Researcher: The target is a GNAT family acetyltransferase from Cyanophyceae, and the binder is a nanobody.

Target sequence: MQVTLASLEDLDEVSRLFDQYRVFYNQSSDLDAATKFLQERFQNQDSTVLIARDCDRVVGFTQLYPSFSSVSMKRVWILNDLFVDALYRKQGIAKLLMNAAEQSDLF

Starting nanobody: QVQLVESGGGLVQAGGSLRLSCAVSGRISDKDASGWFRQAPGKEREFVATILPVFDVTLYADSVKGRFTISRDTAKNMVFLQMNSLKIEDTALYYCAVAGGGSPPRSMLLGENLYWGQGTQVTVSS

The two are predicted to dock like this:
Amino acid sequence: MQVTLASLEDLDEVSRLFDQYRVFYNQSSDLDAATKFLQERFQNQDSTVLIARDCDRVVGFTQLYPSFSSVSMKRVWILNDLFVDALYRKQGIAKLLMNAAEQSDLF
Amino acid sequence: QVQLVESGGGLVQAGGSLRLSCAVSGRISDKDASGWFRQAPGKEREFVATILPVFDVTLYADSVKGRFTISRDTAKNMVFLQMNSLKIEDTALYYCAVAGGGSPPRSMLLGENLYWGQGTQVTVSS
């Protein structure tokens, strides 16, 4: 189980999970819209996505949005989304994603 | 809608322990984040802890990490905060909060779109 920073190469797999995430929180499935939304985030570099991978399969993700602290005069990251594939839950994957986000230089 | 009632606050000596409870009206899902915030007199309300059971995630403010433990009994619609090694600076009104309606995790972390209790007072003395 590996946690890595996602890029456009991961778009299709992350989009699959992002669509599932939206359905999990009571939205309609729309894979094309999910893919377009995430593609824009990657191309514009206006989010950071970490993914958990079991071999070649993406099984979880977290997405952080940039914000800023005026008092500290630095970028901060807001944890916006967290999701783990239903078949992989209760195996510590979300904790691995959160630990990676905390230890990342992106904070 | 959702109503939350906190209990378990009180006066305790520094180094002591307290356990806060929050009874939630209606059933909260494992998908919904629950949490605790606190507000000391003259200060802004600040995040303390959150739990998201469906993913086995807990997160804590740095000031309480290692001393406080959040837990949830989803079947009983209860949220708990075990507070150990209490310090004078932990004195505050403690609020239970729930991100209802299947809200994504962002709501709890930003303190937005939450249902709130009325709070329970914790006072730590020397």

What does the site look like?

Modeller: The target offers helical residues Y21, F24 and Y25, a largely hydrophobic strand stretch from I78 to V84, and a loop bearing R89 and K90. The nanobody's CDR1 meets F24 and Y25, CDR2 rests against F24, L82 to V84 and the loop, and CDR3 covers Y25 and I78 to N80. Numbering is sequential along each chain, with no antibody scheme. All structures and outcomes here come from computation rather than measurement.

Researcher: Each step is compared with the reference, the best design so far. What do K31I in CDR1 and V54Q in CDR2 do together?

Modeller: They are predicted to be strongly deleterious. Both original residues touch target F24, and K31 hydrogen-bonds to F24 and Y25. The variant cannot be placed reliably, and neither replacement can be blamed alone.

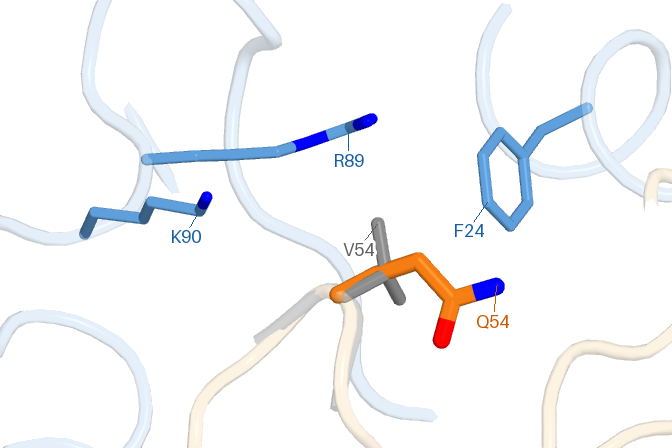
V54Q near target F24, R89 and K90, with the old side chain gray, the new one orange and target residues blue. Throughout, dashed lines are the polar contacts of just the one model drawn; only those that persist from model to model count as bonds in the text.

Researcher: And P104A in CDR3?

Modeller: That variant is expected to be a much weaker binder. P104 only grazes target Y21 and Y25, yet with alanine no dependable pose emerges. Proline's rigidity may hold the loop in shape.

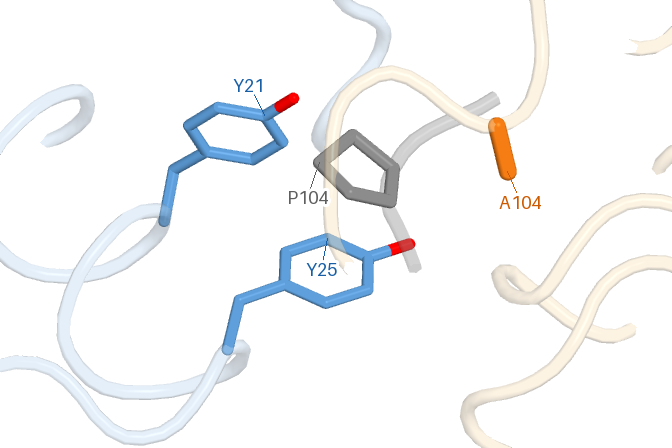
P104A beside target Y21 and Y25.

Researcher: What about P105R with L109I, both in CDR3?

Modeller: The modelled interface deteriorates. P105 rests on target Y25 and L109 on target L79, whereas the arginine merely brushes N80 and the isoleucine finds no lasting contact. Binder R106 also loses its hydrogen bond to N80.

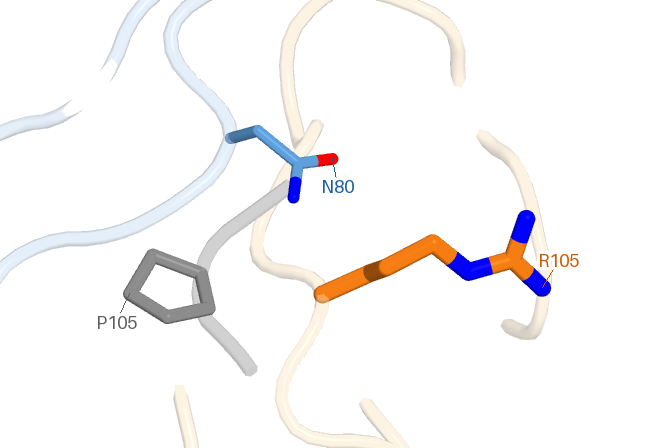
P105R near target N80, with the old binder laid onto the new pose.

Researcher: How does P53V in CDR2 fare?

Modeller: It is predicted to be beneficial and joins the reference. Both residues hydrogen-bond to target K90 through their backbone, so the contacts do not explain the gain.

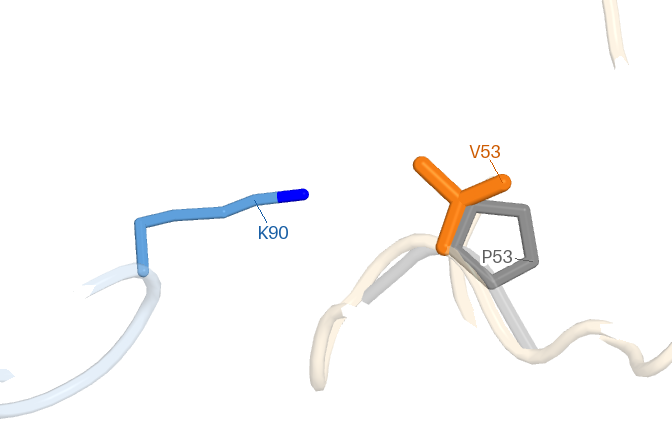
P53V beside target K90.

Researcher: What happens with L109E?

Modeller: The modelled interface deteriorates sharply. Leucine lies against target L79, while glutamate holds no stable contact, probably because a charge suits this hydrophobic patch poorly.

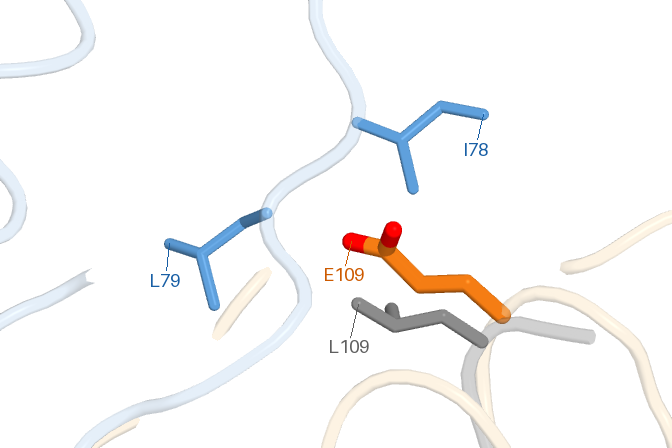
L109E near target I78 and L79.

Researcher: And R106M in CDR3?

Modeller: A weaker binder is expected. Methionine touches target L79 and N80 but cannot reproduce arginine's hydrogen bond to N80, and binder L109 leaves L79. The new packing apparently fails to compensate.

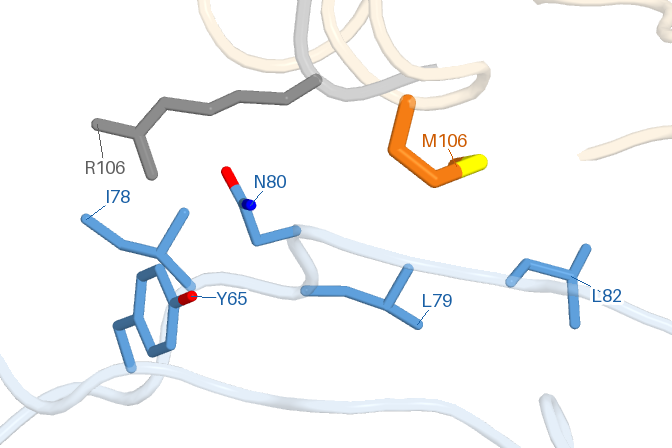
R106M among target Y65, I78, L79, N80 and L82.

Researcher: What about K31N with G102P in CDR3?

Modeller: The pair is predicted to be deleterious. N31 still touches target F24 but loses lysine's hydrogen bonds. P102 settles against F24 and Y25, binder S103 gains a backbone hydrogen bond to Y25, and binder P105 moves from Y25 to L79 and D81. The losses may outweigh these gains.

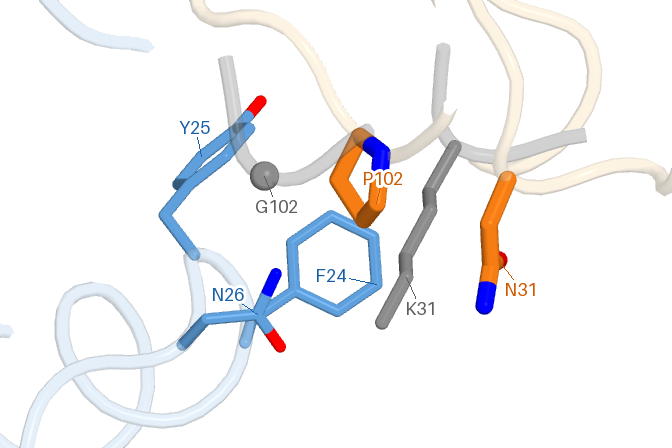
K31N and G102P near target F24, Y25 and N26.

Researcher: And K31M with V53Q?

Modeller: This is expected to be a much weaker binder. The reference hydrogen-bonds to target F24 and Y25 through K31 and to K90 through V53. The variant has no trustworthy pose, leaving the cause unresolved.

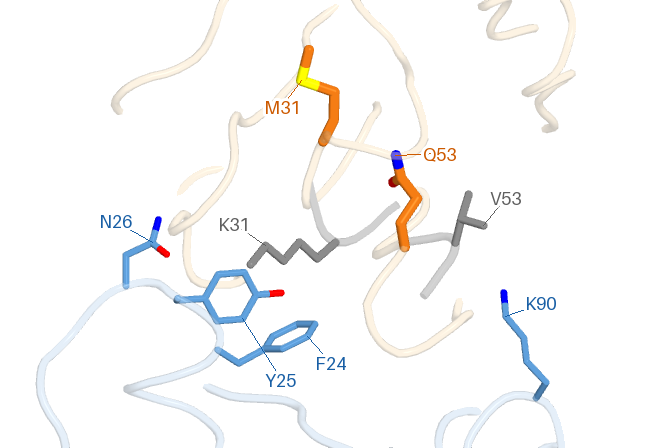
K31M and V53Q near target F24, Y25 and K90, with the variant laid onto the earlier pose.

Researcher: What does V57E in CDR2 do?

Modeller: It is predicted to be highly deleterious. Valine nestles against target L82, A94 and M98, and with glutamate the binder's placement becomes uncertain. Burying a charge among those nonpolar groups is probably costly.

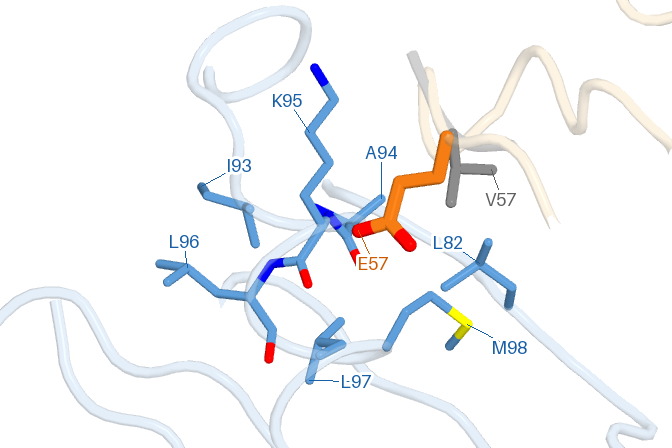
V57E near target L82, A94 and M98, with the variant laid onto the earlier pose.

Researcher: How about V54P with G101A in CDR3?

Modeller: The modelled interface deteriorates greatly, with no reliable pose. In the reference, V54 contacts target F24 and R89, and G101 skims N26. Either replacement could restrict its loop's backbone unfavorably.

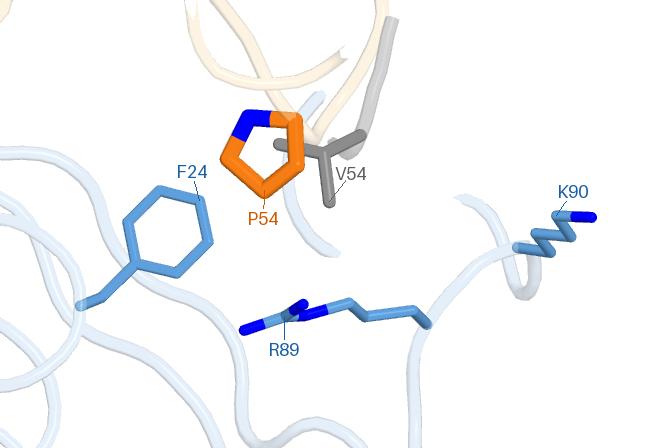
V54P near target F24, R89 and K90.

Researcher: And K31D with F55V in CDR2?

Modeller: A far weaker binder is expected, and no convincing complex emerges. F55 fits among target F24, L82, F83, V84 and R89, a space valine probably cannot fill. Aspartate also lacks lysine's side-chain hydrogen-bond donor, so both may contribute.

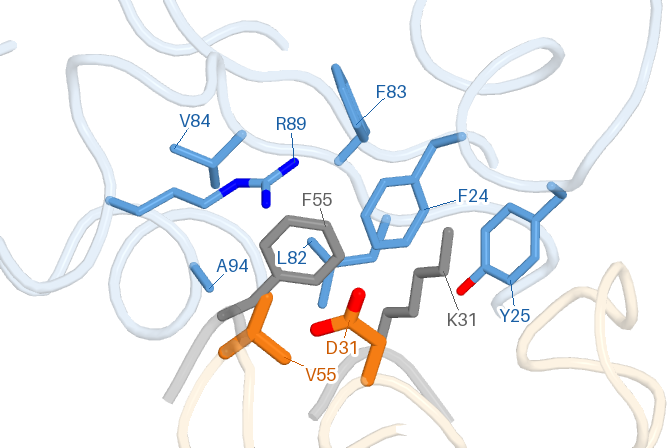
F55V and K31D near target F24, Y25, L82, F83, V84 and R89.

Researcher: What does G102L do?

Modeller: The modelled interface improves, and this becomes the reference. Glycine hardly reaches target Y25 and N26, whereas leucine lies against Y21, R22 and Y25, plausibly covering unused helix surface. Binder S103 gains hydrogen bonds to Y21, N80 and D81, although binder L59 and P105 lose contact with target M98 and Y25, respectively.

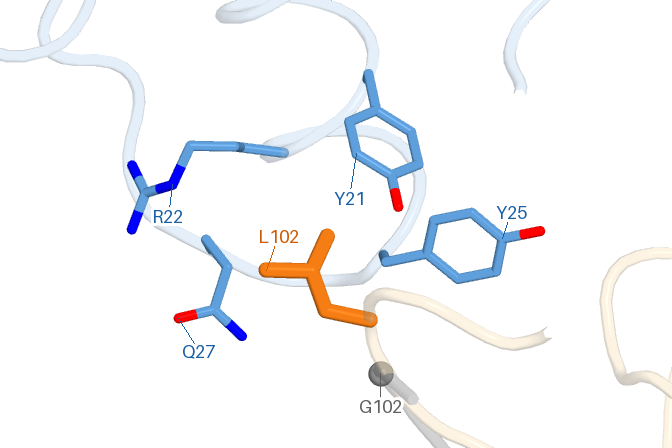
G102L near target Y21, R22, Y25 and Q27, with the old binder laid onto the new pose.

Researcher: And V54A?

Modeller: It is predicted to be deleterious. Valine presses on target F24, while alanine only grazes F24 and R89 and seems too small.

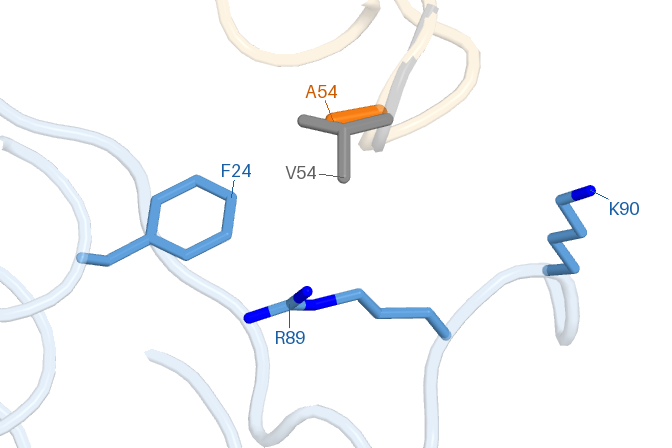
V54A near target F24, R89 and K90.

Researcher: What about S103G in CDR3?

Modeller: The variant is expected to be a much weaker binder. Serine's hydrogen bonds to target Y21, N80 and D81 vanish, and glycine just brushes Y21 and N80, apparently with nothing to offset the loss.

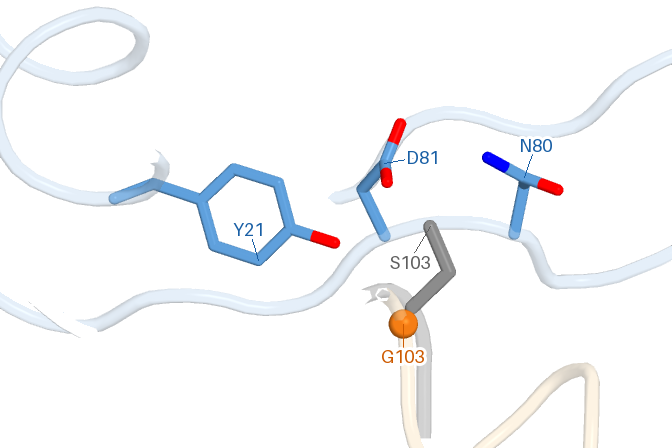
S103G near target Y21, N80 and D81.

Researcher: And S103L?

Modeller: The modelled interface deteriorates severely. Leucine contacts target Y21, binder L59 regains M98 and binder L102 reaches Q27, but this packing seems a poor substitute for serine's hydrogen bonds.

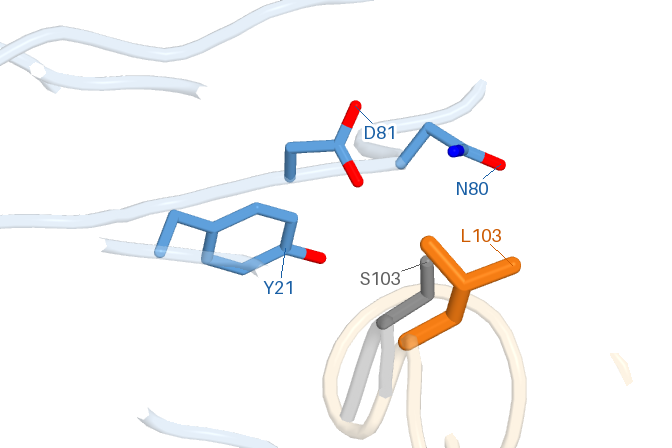
S103L near target Y21, N80 and D81.

Researcher: What about S103G together with P105L?

Modeller: This is expected to be a stronger binder, and both replacements enter the reference. G103 keeps the backbone hydrogen bond to target Y21 while losing those to N80 and D81. L105 contacts target L79, as proline does, and adds L82. Binder R106 gains I78 and L109 gains F107, while binder V57 leaves L82, A94 and M98. Since S103G alone is strongly deleterious in the predictions, P105L makes the difference here, perhaps because a more flexible loop seats leucine on the strand. Its effect without glycine is unknown.

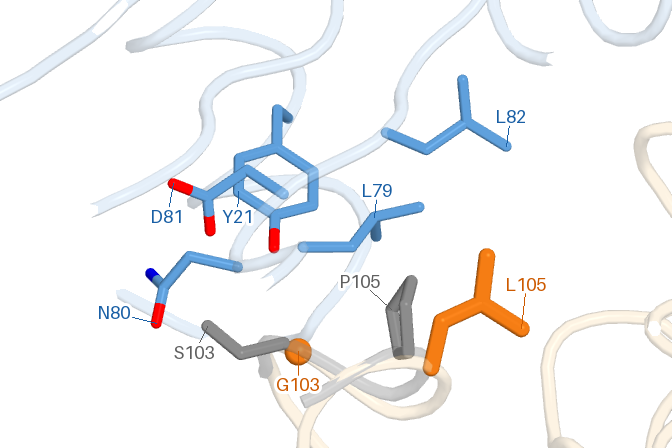
S103G and P105L near target Y21, L79, N80, D81 and L82.

Researcher: How does L59V in CDR2 fare?

Modeller: It is predicted to be neutral, so the reference keeps leucine. Either side chain touches target F107, and binder V57 regains target M98 without evident benefit.

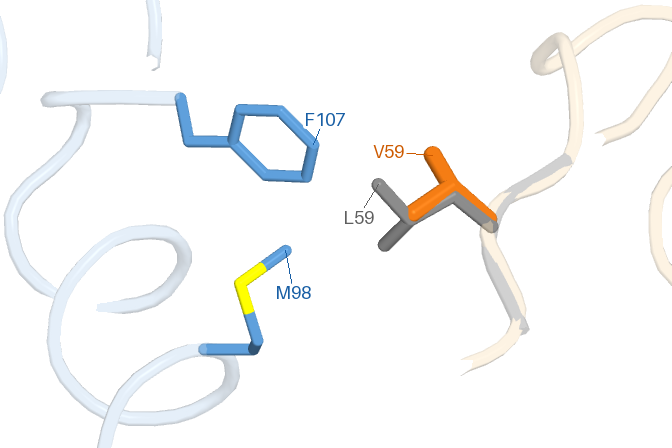
L59V near target M98 and F107.

Researcher: And K31M with G101M?

Modeller: The modelled interface is about as good as before, and the reference stays. M31 loses the hydrogen bond to target F24's backbone but retains packing with F24 and Y25 and its own backbone bond to Y25. M101, like glycine, scarcely meets Y25. This hints that V53Q drives the loss in the earlier K31M step, though the backgrounds differ.

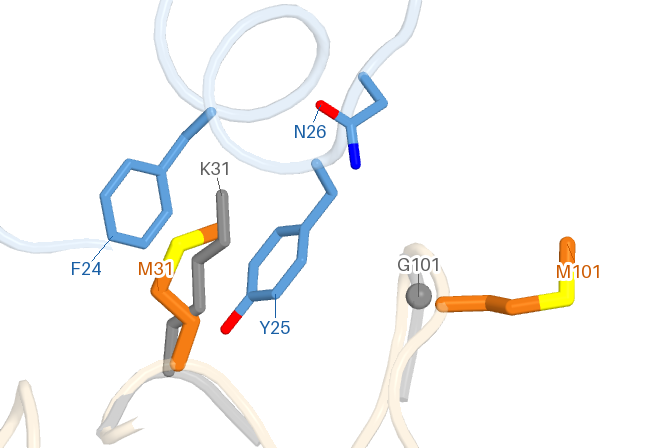
K31M and G101M near target F24, Y25 and N26.

Researcher: Which design is best overall?

Modeller: The one carrying P53V, G102L, S103G and P105L. It is expected to be a much stronger binder than the start, and its interface is modelled with confidence.

Final sequence: QVQLVESGGGLVQAGGSLRLSCAVSGRISDKDASGWFRQAPGKEREFVATILVVFDVTLYADSVKGRFTISRDTAKNMVFLQMNSLKIEDTALYYCAVAGGLGPLRSMLLGENLYWGQGTQVTVSS

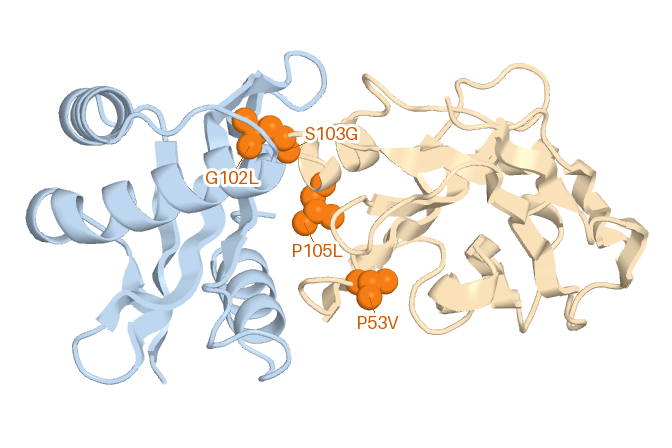
The final complex, with the target pale blue, the binder pale orange and side chains that differ from the start as orange spheres.

Researcher: What does this target want from a binder?

Modeller: The predictions favor hydrophobic coverage supported by hydrogen bonds. In CDR2, that means aromatic F55 between target F24 and the strand, valine at 54 against F24, and valine at 53. Target K90 takes a backbone hydrogen bond from V53 and a salt bridge from binder D56. In CDR1, a long side chain at 31 lies along target F24 and Y25.

In CDR3, they favor leucine at 102 against the target helix, and leucine at 105 against L79 and L82, paired with glycine at 103. Binder P104 rests on target Y25, R106 hydrogen-bonds to N80, and the leucines at 109 and 110 cover F107 and I78.

They disfavor glutamate at binder 57 or 109, alanine at 54 or 104, methionine at 106, and removing serine's hydrogen bonds at 103 without a compensating change. Neighboring loop positions are best judged together, since a replacement that is deleterious alone can belong to a beneficial pair.